# Nanobody design against a Brevibacterium RES family NAD+ phosphorylase

Target, a RES family NAD+ phosphorylase from an unclassified Brevibacterium (possibly one domain of it): MGRDRVTLQAPSVSLDGFLSKYVRKGTRWHRAHRRTLGAWFYASGMEGRFDLPAPDGTCYVANTAEVAARELIGPDFIEQGIVSDSFLDDRVVSQIILPTEANCAKTTDKDAFKFRLSNEISSTADYELTQGWAKSFRAAGFTGIWYQPRYSPDKGRALALFGPGGVMDVECLDRRELREVVAEMIKLDVVSTSLASAYEILDEPLE

Starting nanobody, numbered sequentially along the chain: EVQLVESGGGVVQPGGSLRLSCVASRITVSTKSMAWYRQTPGNQRDWLATILSSGRTSYADSVKGRFTVSRDNAKNTVYLQMNSLRPEDTALYYCRDSNSIYWGQGTLVTVSS

Backbone model:
Amino acid sequence: MGRDRVTLQAPSVSLDGFLSKYVRKGTRWHRAHRRTLGAWFYASGMEGRFDLPAPDGTCYVANTAEVAARELIGPDFIEQGIVSDSFLDDRVVSQIILPTEANCAKTTDKDAFKFRLSNEISSTADYELTQGWAKSFRAAGFTGIWYQPRYSPDKGRALALFGPGGVMDVECLDRRELREVVAEMIKLDVVSTSLASAYEILDEPLE
Amino acid sequence: EVQLVESGGGVVQPGGSLRLSCVASRITVSTKSMAWYRQTPGNQRDWLATILSSGRTSYADSVKGRFTVSRDNAKNTVYLQMNSLRPEDTALYYCRDSNSIYWGQGTLVTVSS
């Protein structure tokens, strides 16, 4: 019983001096998003792991298209082995040029332990807790969070970048259908089309 | 309706060079981010290079140093200069607005001795 509880607590110590990762403007990142929307959106809906409340928001990007796709489909695919056809058809993954530099709280640093932070920040479903950490990192002066994404444990890296809520224009190098990216990782014809019931709403940090 | 016409493909020996052209109508290439892709049979299309509206360029690692994307705004045309060609560069080549997901007919490049 005790080993199945989340041990991470709300921030209780000053985050001054927390480990940082500088990310340069112009570096290449990936974001999954609805095909009818732009590639950059600071979300304030409090449905994402590190969302900030309005008038601020958080935009999420990944180091590869595959990481972006895994974070999006991961809950349903891991739990049920399926992904909705309409969900795949409605979305794309864009390779973008980071529009601003960022000084990120580096949650992957071994010394984050001194601030009583564990990998649970990236894996827990307790988003009130993780959003509390996001607020505390912003209050400490960080402009984002550098973290290990939940569904890409090896080389996956993601950024949760803080900014004013809403849409911002971003330069796009490439855009791929989400279905195409997912098909590189799993065999969709066996999983999604022959066995799936209609499955509708996936919660995502993107609007 | 936007139309992009790729041309300049052909047969070339390993080590050779080709220049591909992408002529646009109903859009102005200087205001767009324009990209080149290639596809071999049975595989997904691979992104190769993009020229941004600013004129800045970015390349996939597989072609960096061998391929150069450029444009001629007066001719509303984007180019892909391909040097030091290898048999594995044999593919159907496409150009596209980098924000689009729709494809034209492409132009075939064959590298063989």

All structures here were computed, and every effect on binding is a prediction drawn from them rather than a measurement.

## 1. R96->D

The binder's R96, in CDR3, formed a salt bridge with target D174 and a hydrogen bond to the target's R175 backbone. In silico, the R96->D variant's affinity fell far below that of the reference, the best design so far. No reliable binding pose emerged, probably because aspartate put a negative charge beside D174.

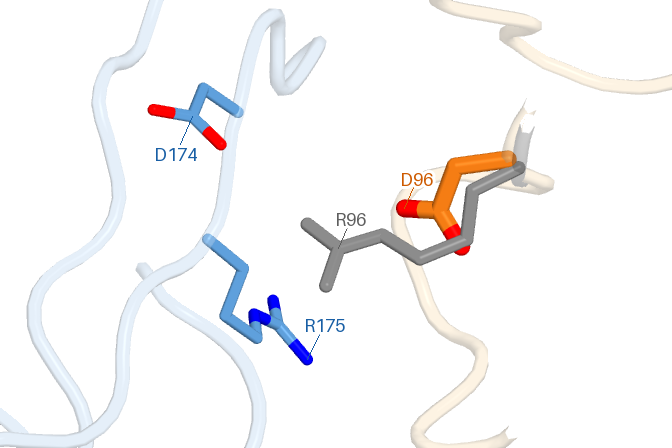
R96->D overlaid on the earlier pose near D174 and R175, with the old side chain gray, the new one orange and target residues blue. The close-ups each come from a single predicted structure, whose polar contacts are dashed; the description keeps to bonds found in a majority of the models.

## 2. T50->S

T50, in CDR2, rested against target L173 and hydrogen-bonded to its backbone. The predicted call on T50->S was much reduced binding. The complex could not be modeled with confidence. Serine keeps the hydroxyl, so threonine's methyl group may have mattered for packing or for orienting that hydroxyl.

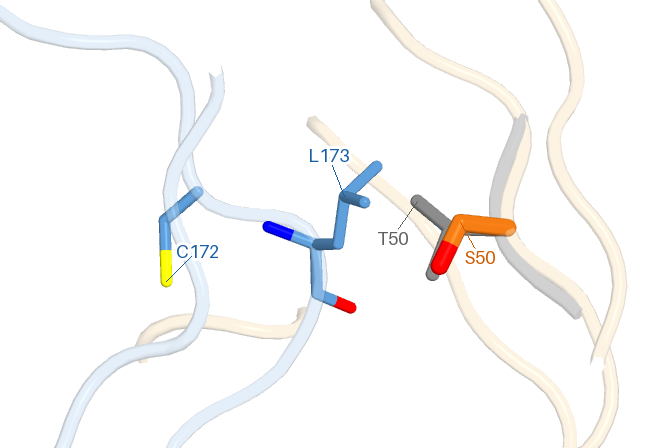
T50->S overlaid on the earlier pose, beside target C172 and L173.

## 3. S53->R

S53, in CDR2, had no consistent contact with the target. In silico, S53->R was expected to raise affinity, and it became the reference. The arginine formed salt bridges with target D169 and E171, lay against E171 and hydrogen-bonded to it through its own backbone. A long, positive side chain appeared to suit this acidic loop.

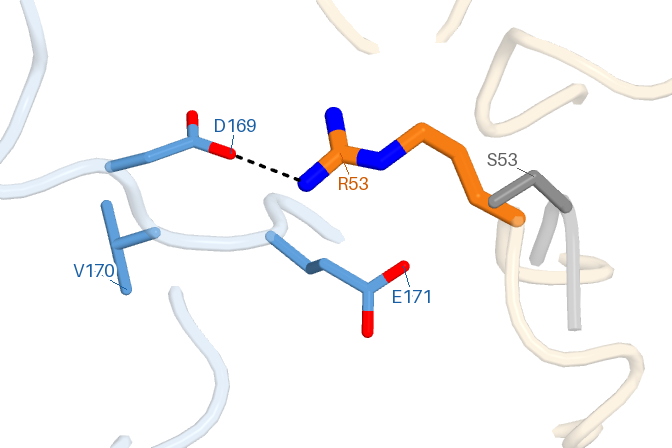
S53->R with target D169, V170 and E171.

## 4. S58->L

S58, in CDR2, lay against target L173. Modeled affinity declined sharply with S58->L. Leucine still touched L173, and binder L52 reached target I97. However, binder W47 and Y59 lost their contacts with target R28, and W47 its hydrogen bond to the L173 backbone. The branched side chain may have displaced these neighbors.

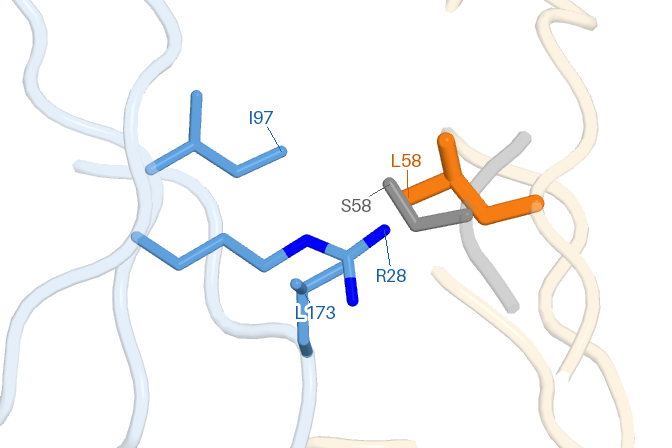
S58->L with target R28, I97 and L173.

## 5. T50->V + R53->N

T50 held the target's L173, while R53 paired with its D169 and E171. The prediction for the double substitution was weaker binding. V50 only grazed L173, and N53 only grazed E171. Binder S54 and S98 gained hydrogen bonds, but binder Q44 lost target R176 and E180, and W47 lost R28. Removing either the hydroxyl or the positive charge could have been responsible.

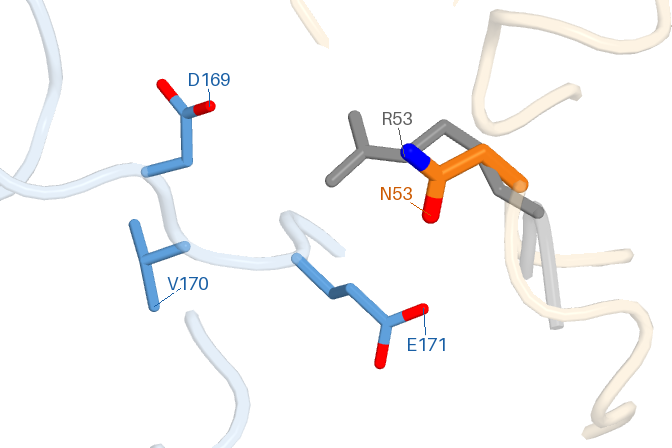
R53->N with target D169, V170 and E171.

## 6. L52->R + R56->K

In CDR2, L52 sat against target E171 and L173, and R56 had no stable contact. In silico, this pair was expected to lower affinity greatly. It gave no dependable pose. Placing a charge against hydrophobic L173 was a plausible cause, although neither substitution was tested alone.

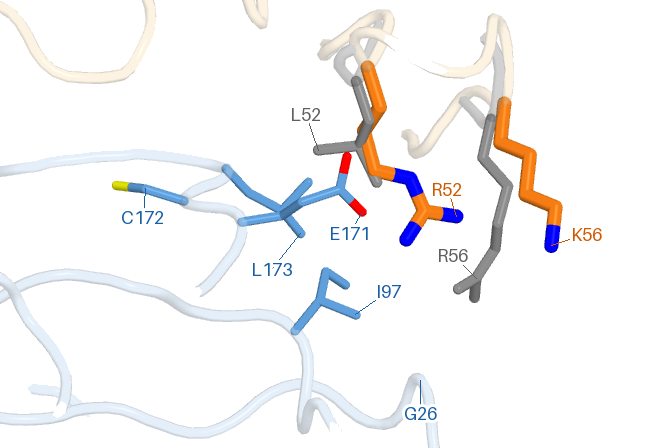
L52->R + R56->K with target G26, I97 and E171 to L173.

## 7. R96->Q

R96 still engaged target D174 and the R175 backbone. The computed affinity of R96->Q dropped far below the reference. Glutamine made no lasting target contact. As it is neutral, repulsion could not explain this loss, which pointed to a need for arginine's charge and reach.

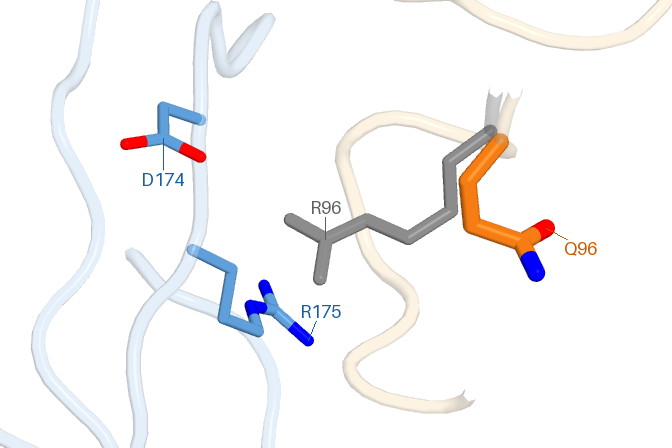
R96->Q with target D174 and R175.

## 8. R53->Y + Y102->W

R53 bridged target D169 and E171, and Y102, in CDR3, only brushed target R35. The predicted call was a large loss of binding. No trustworthy pose was found. Tyrosine could not have replaced the salt bridges, but the bulkier tryptophan may also have contributed.

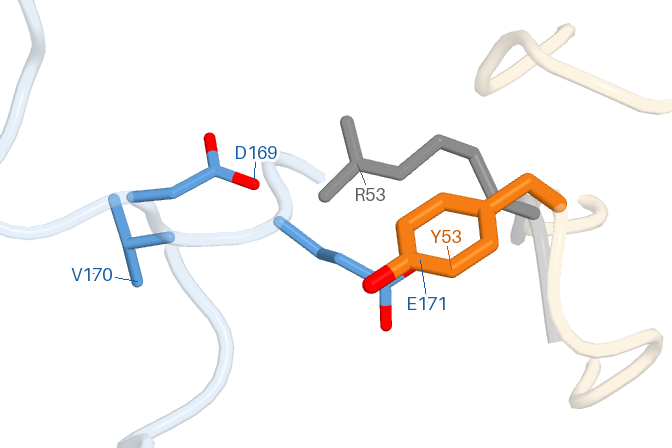
R53->Y overlaid on the earlier pose, beside target D169, V170 and E171.

## 9. A35->Y + Y59->E

A35, in CDR1, made marginal contact with target L173, and the backbone of Y59, in CDR2, hydrogen-bonded to target R28. In silico, the pair was expected to weaken binding severely. The binder's placement became uncertain. Tyrosine may have been too large for the space beside L173, though its effect could not be separated from the glutamate's.

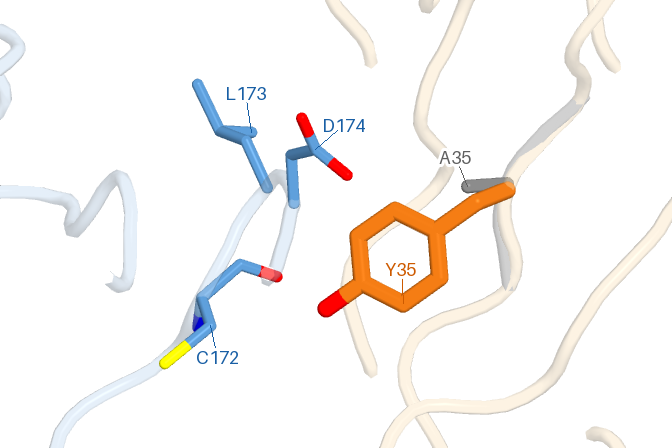
A35->Y overlaid on the earlier pose, beside target C172, L173 and D174.

## 10. N99->E

N99, in CDR3, lay against target R175 and hydrogen-bonded to it through both backbone and side chain. Predicted affinity improved with N99->E, which became the reference. Glutamate kept the backbone bond and nestled against target C172 and R175. Binder S54 gained a backbone hydrogen bond to target E171, while R53 lost its salt bridge to that residue. A negative charge near R175 may have helped, but no salt bridge appeared there.

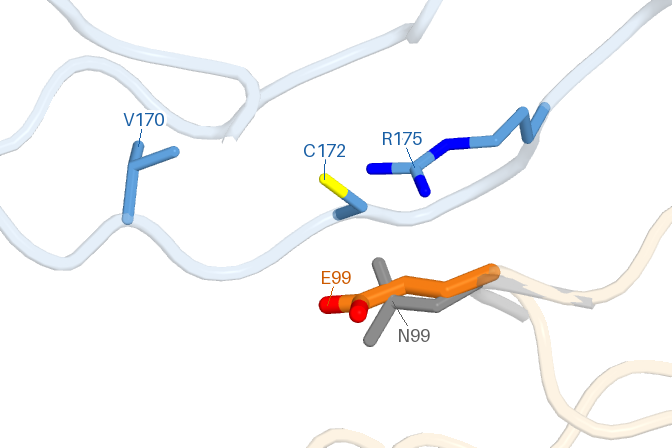
N99->E with target V170, C172 and R175.

## 11. S54->Y

S54, in CDR2, now hydrogen-bonded to target E171 through both backbone and side chain. The call for S54->Y was much weaker predicted binding. The variant had no convincing pose. The ring likely crowded a spot where serine's short hydroxyl reached E171.

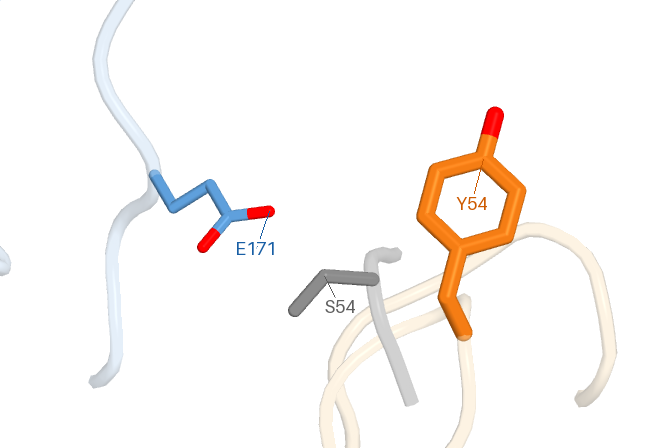
S54->Y with target E171.

## 12. R56->N + S58->Y

At this point R56 hydrogen-bonded to the target's G26 backbone, and S58 hydrogen-bonded to target R28 and touched L173. In silico, the pair was expected to strengthen binding, and both substitutions entered the reference. N56 had no persistent contact, and binder W47 lost touch with R28. Y58 took over the G26 bond and lay across target I97 and L173. Unlike leucine, tyrosine offered a flat ring and a polar tip, a plausible advantage, though it was not tested without N56.

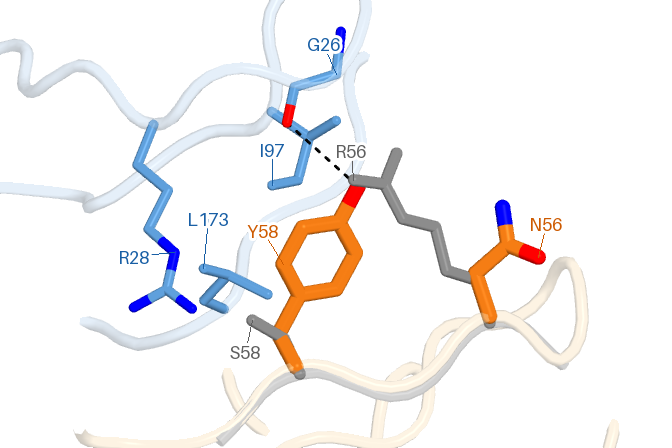
R56->N + S58->Y with target G26, R28, I97 and L173.

## 13. Y58->R + I101->M

Y58 spanned target G26, I97 and L173, while I101, in CDR3, leaned on target E177. The variant's modeled affinity declined steeply. R58 still touched I97 and L173 but lost the G26 bond, and M101 contacted both R175 and E177. Binder R53 gained packing against target E171, and S98 lost it against L173. A positive charge near hydrophobic residues and target R28 may have been unfavorable, but the methionine could not be ruled out.

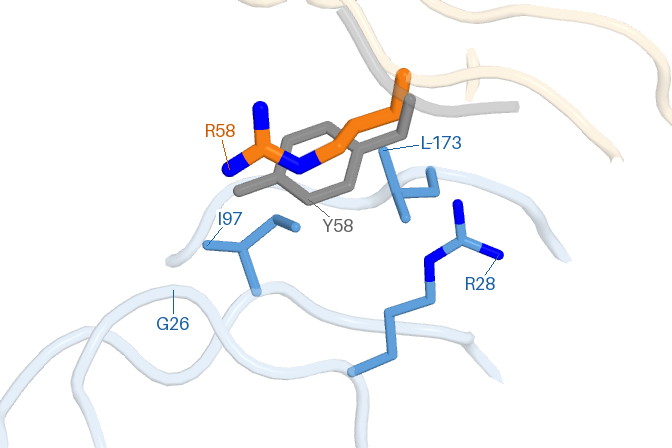
Y58->R with target G26, R28, I97 and L173.

## 14. T31->S + S98->A

T31, in CDR1, had no regular target contact. S98, in CDR3, touched target L173, hydrogen-bonded to the C172 backbone and paired backbone to backbone with R175. The prediction was essentially unchanged binding, so the reference stayed. S31 likewise made no steady contact, and A98 lost only the C172 bond, suggesting that it contributed little.

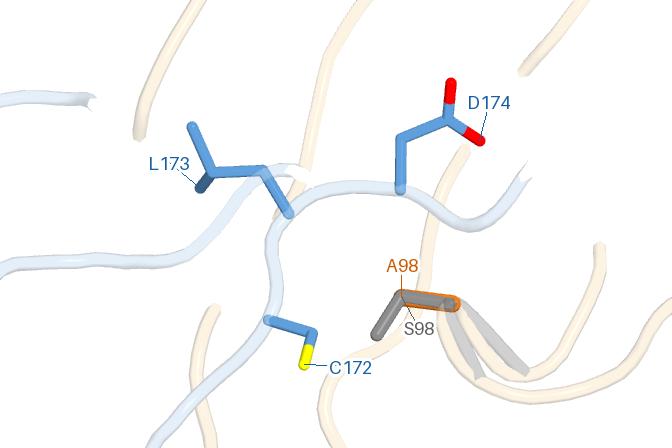
S98->A with target C172, L173 and D174.

## 15. R96->H

R96 retained its bonds to target D174 and the R175 backbone. In silico, R96->H was expected to lower affinity drastically. Histidine held no stable contact. Binder S33 and R53 gained contacts with target E171, but S54, Y58 and S98 each lost one, and E99 came near the like charge of target D169. Short and mostly neutral, histidine apparently could not anchor the interface.

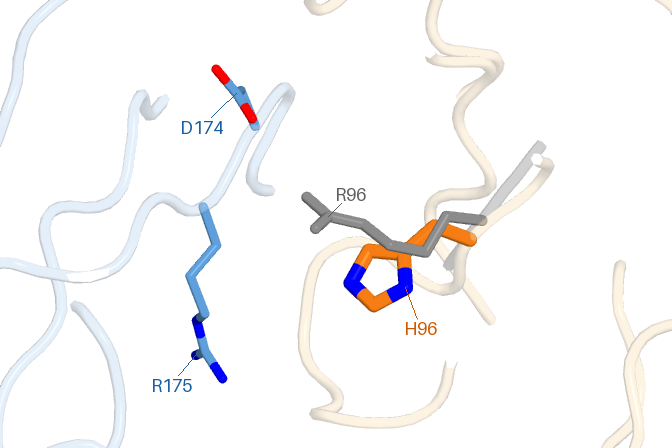
R96->H with target D174 and R175.

## 16. S98->A

S98, which contacted target C172, L173 and R175, was substituted alone. The computed affinity of S98->A was on par with the reference, which was kept. Alanine again preserved the L173 contact and the backbone pairing with R175, so the serine hydroxyl seemed dispensable.

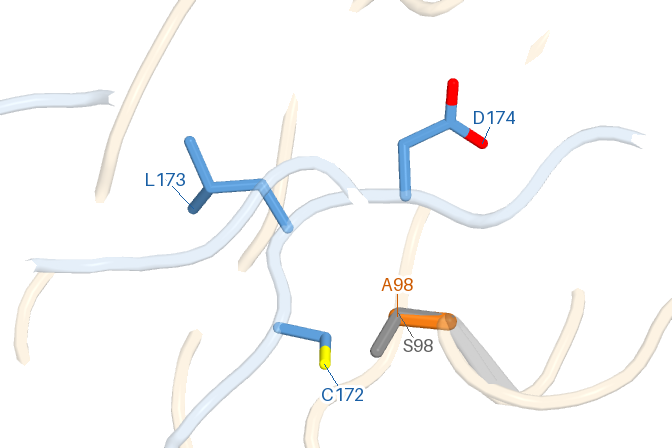
S98->A with target C172, L173 and D174.

## The final design and what the target favors

The best design came from step 12 and carried S53->R + R56->N + S58->Y + N99->E. It had a confidently modeled interface and was predicted to bind far better than the starting nanobody.

Final sequence: EVQLVESGGGVVQPGGSLRLSCVASRITVSTKSMAWYRQTPGNQRDWLATILRSGNTYYADSVKGRFTVSRDNAKNTVYLQMNSLRPEDTALYYCRDSESIYWGQGTLVTVSS

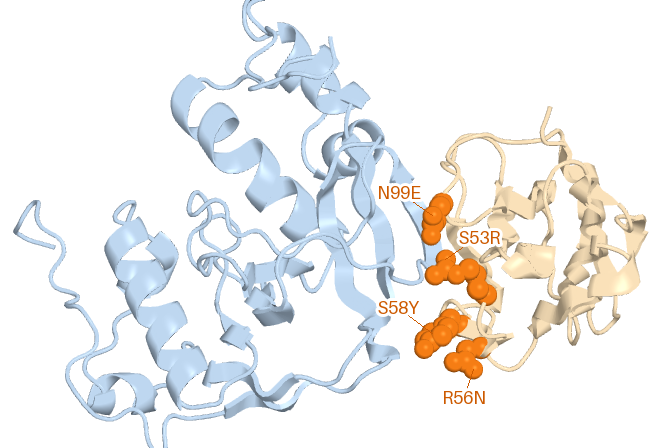
The final complex, with the target pale blue, the binder pale orange and side chains that differ from the start as orange spheres.

The predictions favored a binder that gripped the target's D169 to R175 stretch. Target D174 called for arginine at binder position 96, with a further hydrogen bond from framework Y37. Target L173 was surrounded by the binder's W47, T50, L52 and Y58, which supplied hydrophobic surface, while W47 and T50 also bonded to its backbone. The target's acidic D169 and E171 favored a positive residue at binder position 53 and a small hydrogen-bond donor at 54. Tyrosine at 58, alongside asparagine at 56, and glutamate at 99 were also preferred, while either serine or alanine served at 98.

The predictions argued against aspartate, glutamine or histidine at 96, serine at 50, tyrosine at 54 and leucine at 58. Arginine at 52 or 58, valine at 50, asparagine or tyrosine at 53 and tyrosine at 35 also looked unfavorable, with less certainty because each was tried only with a second substitution.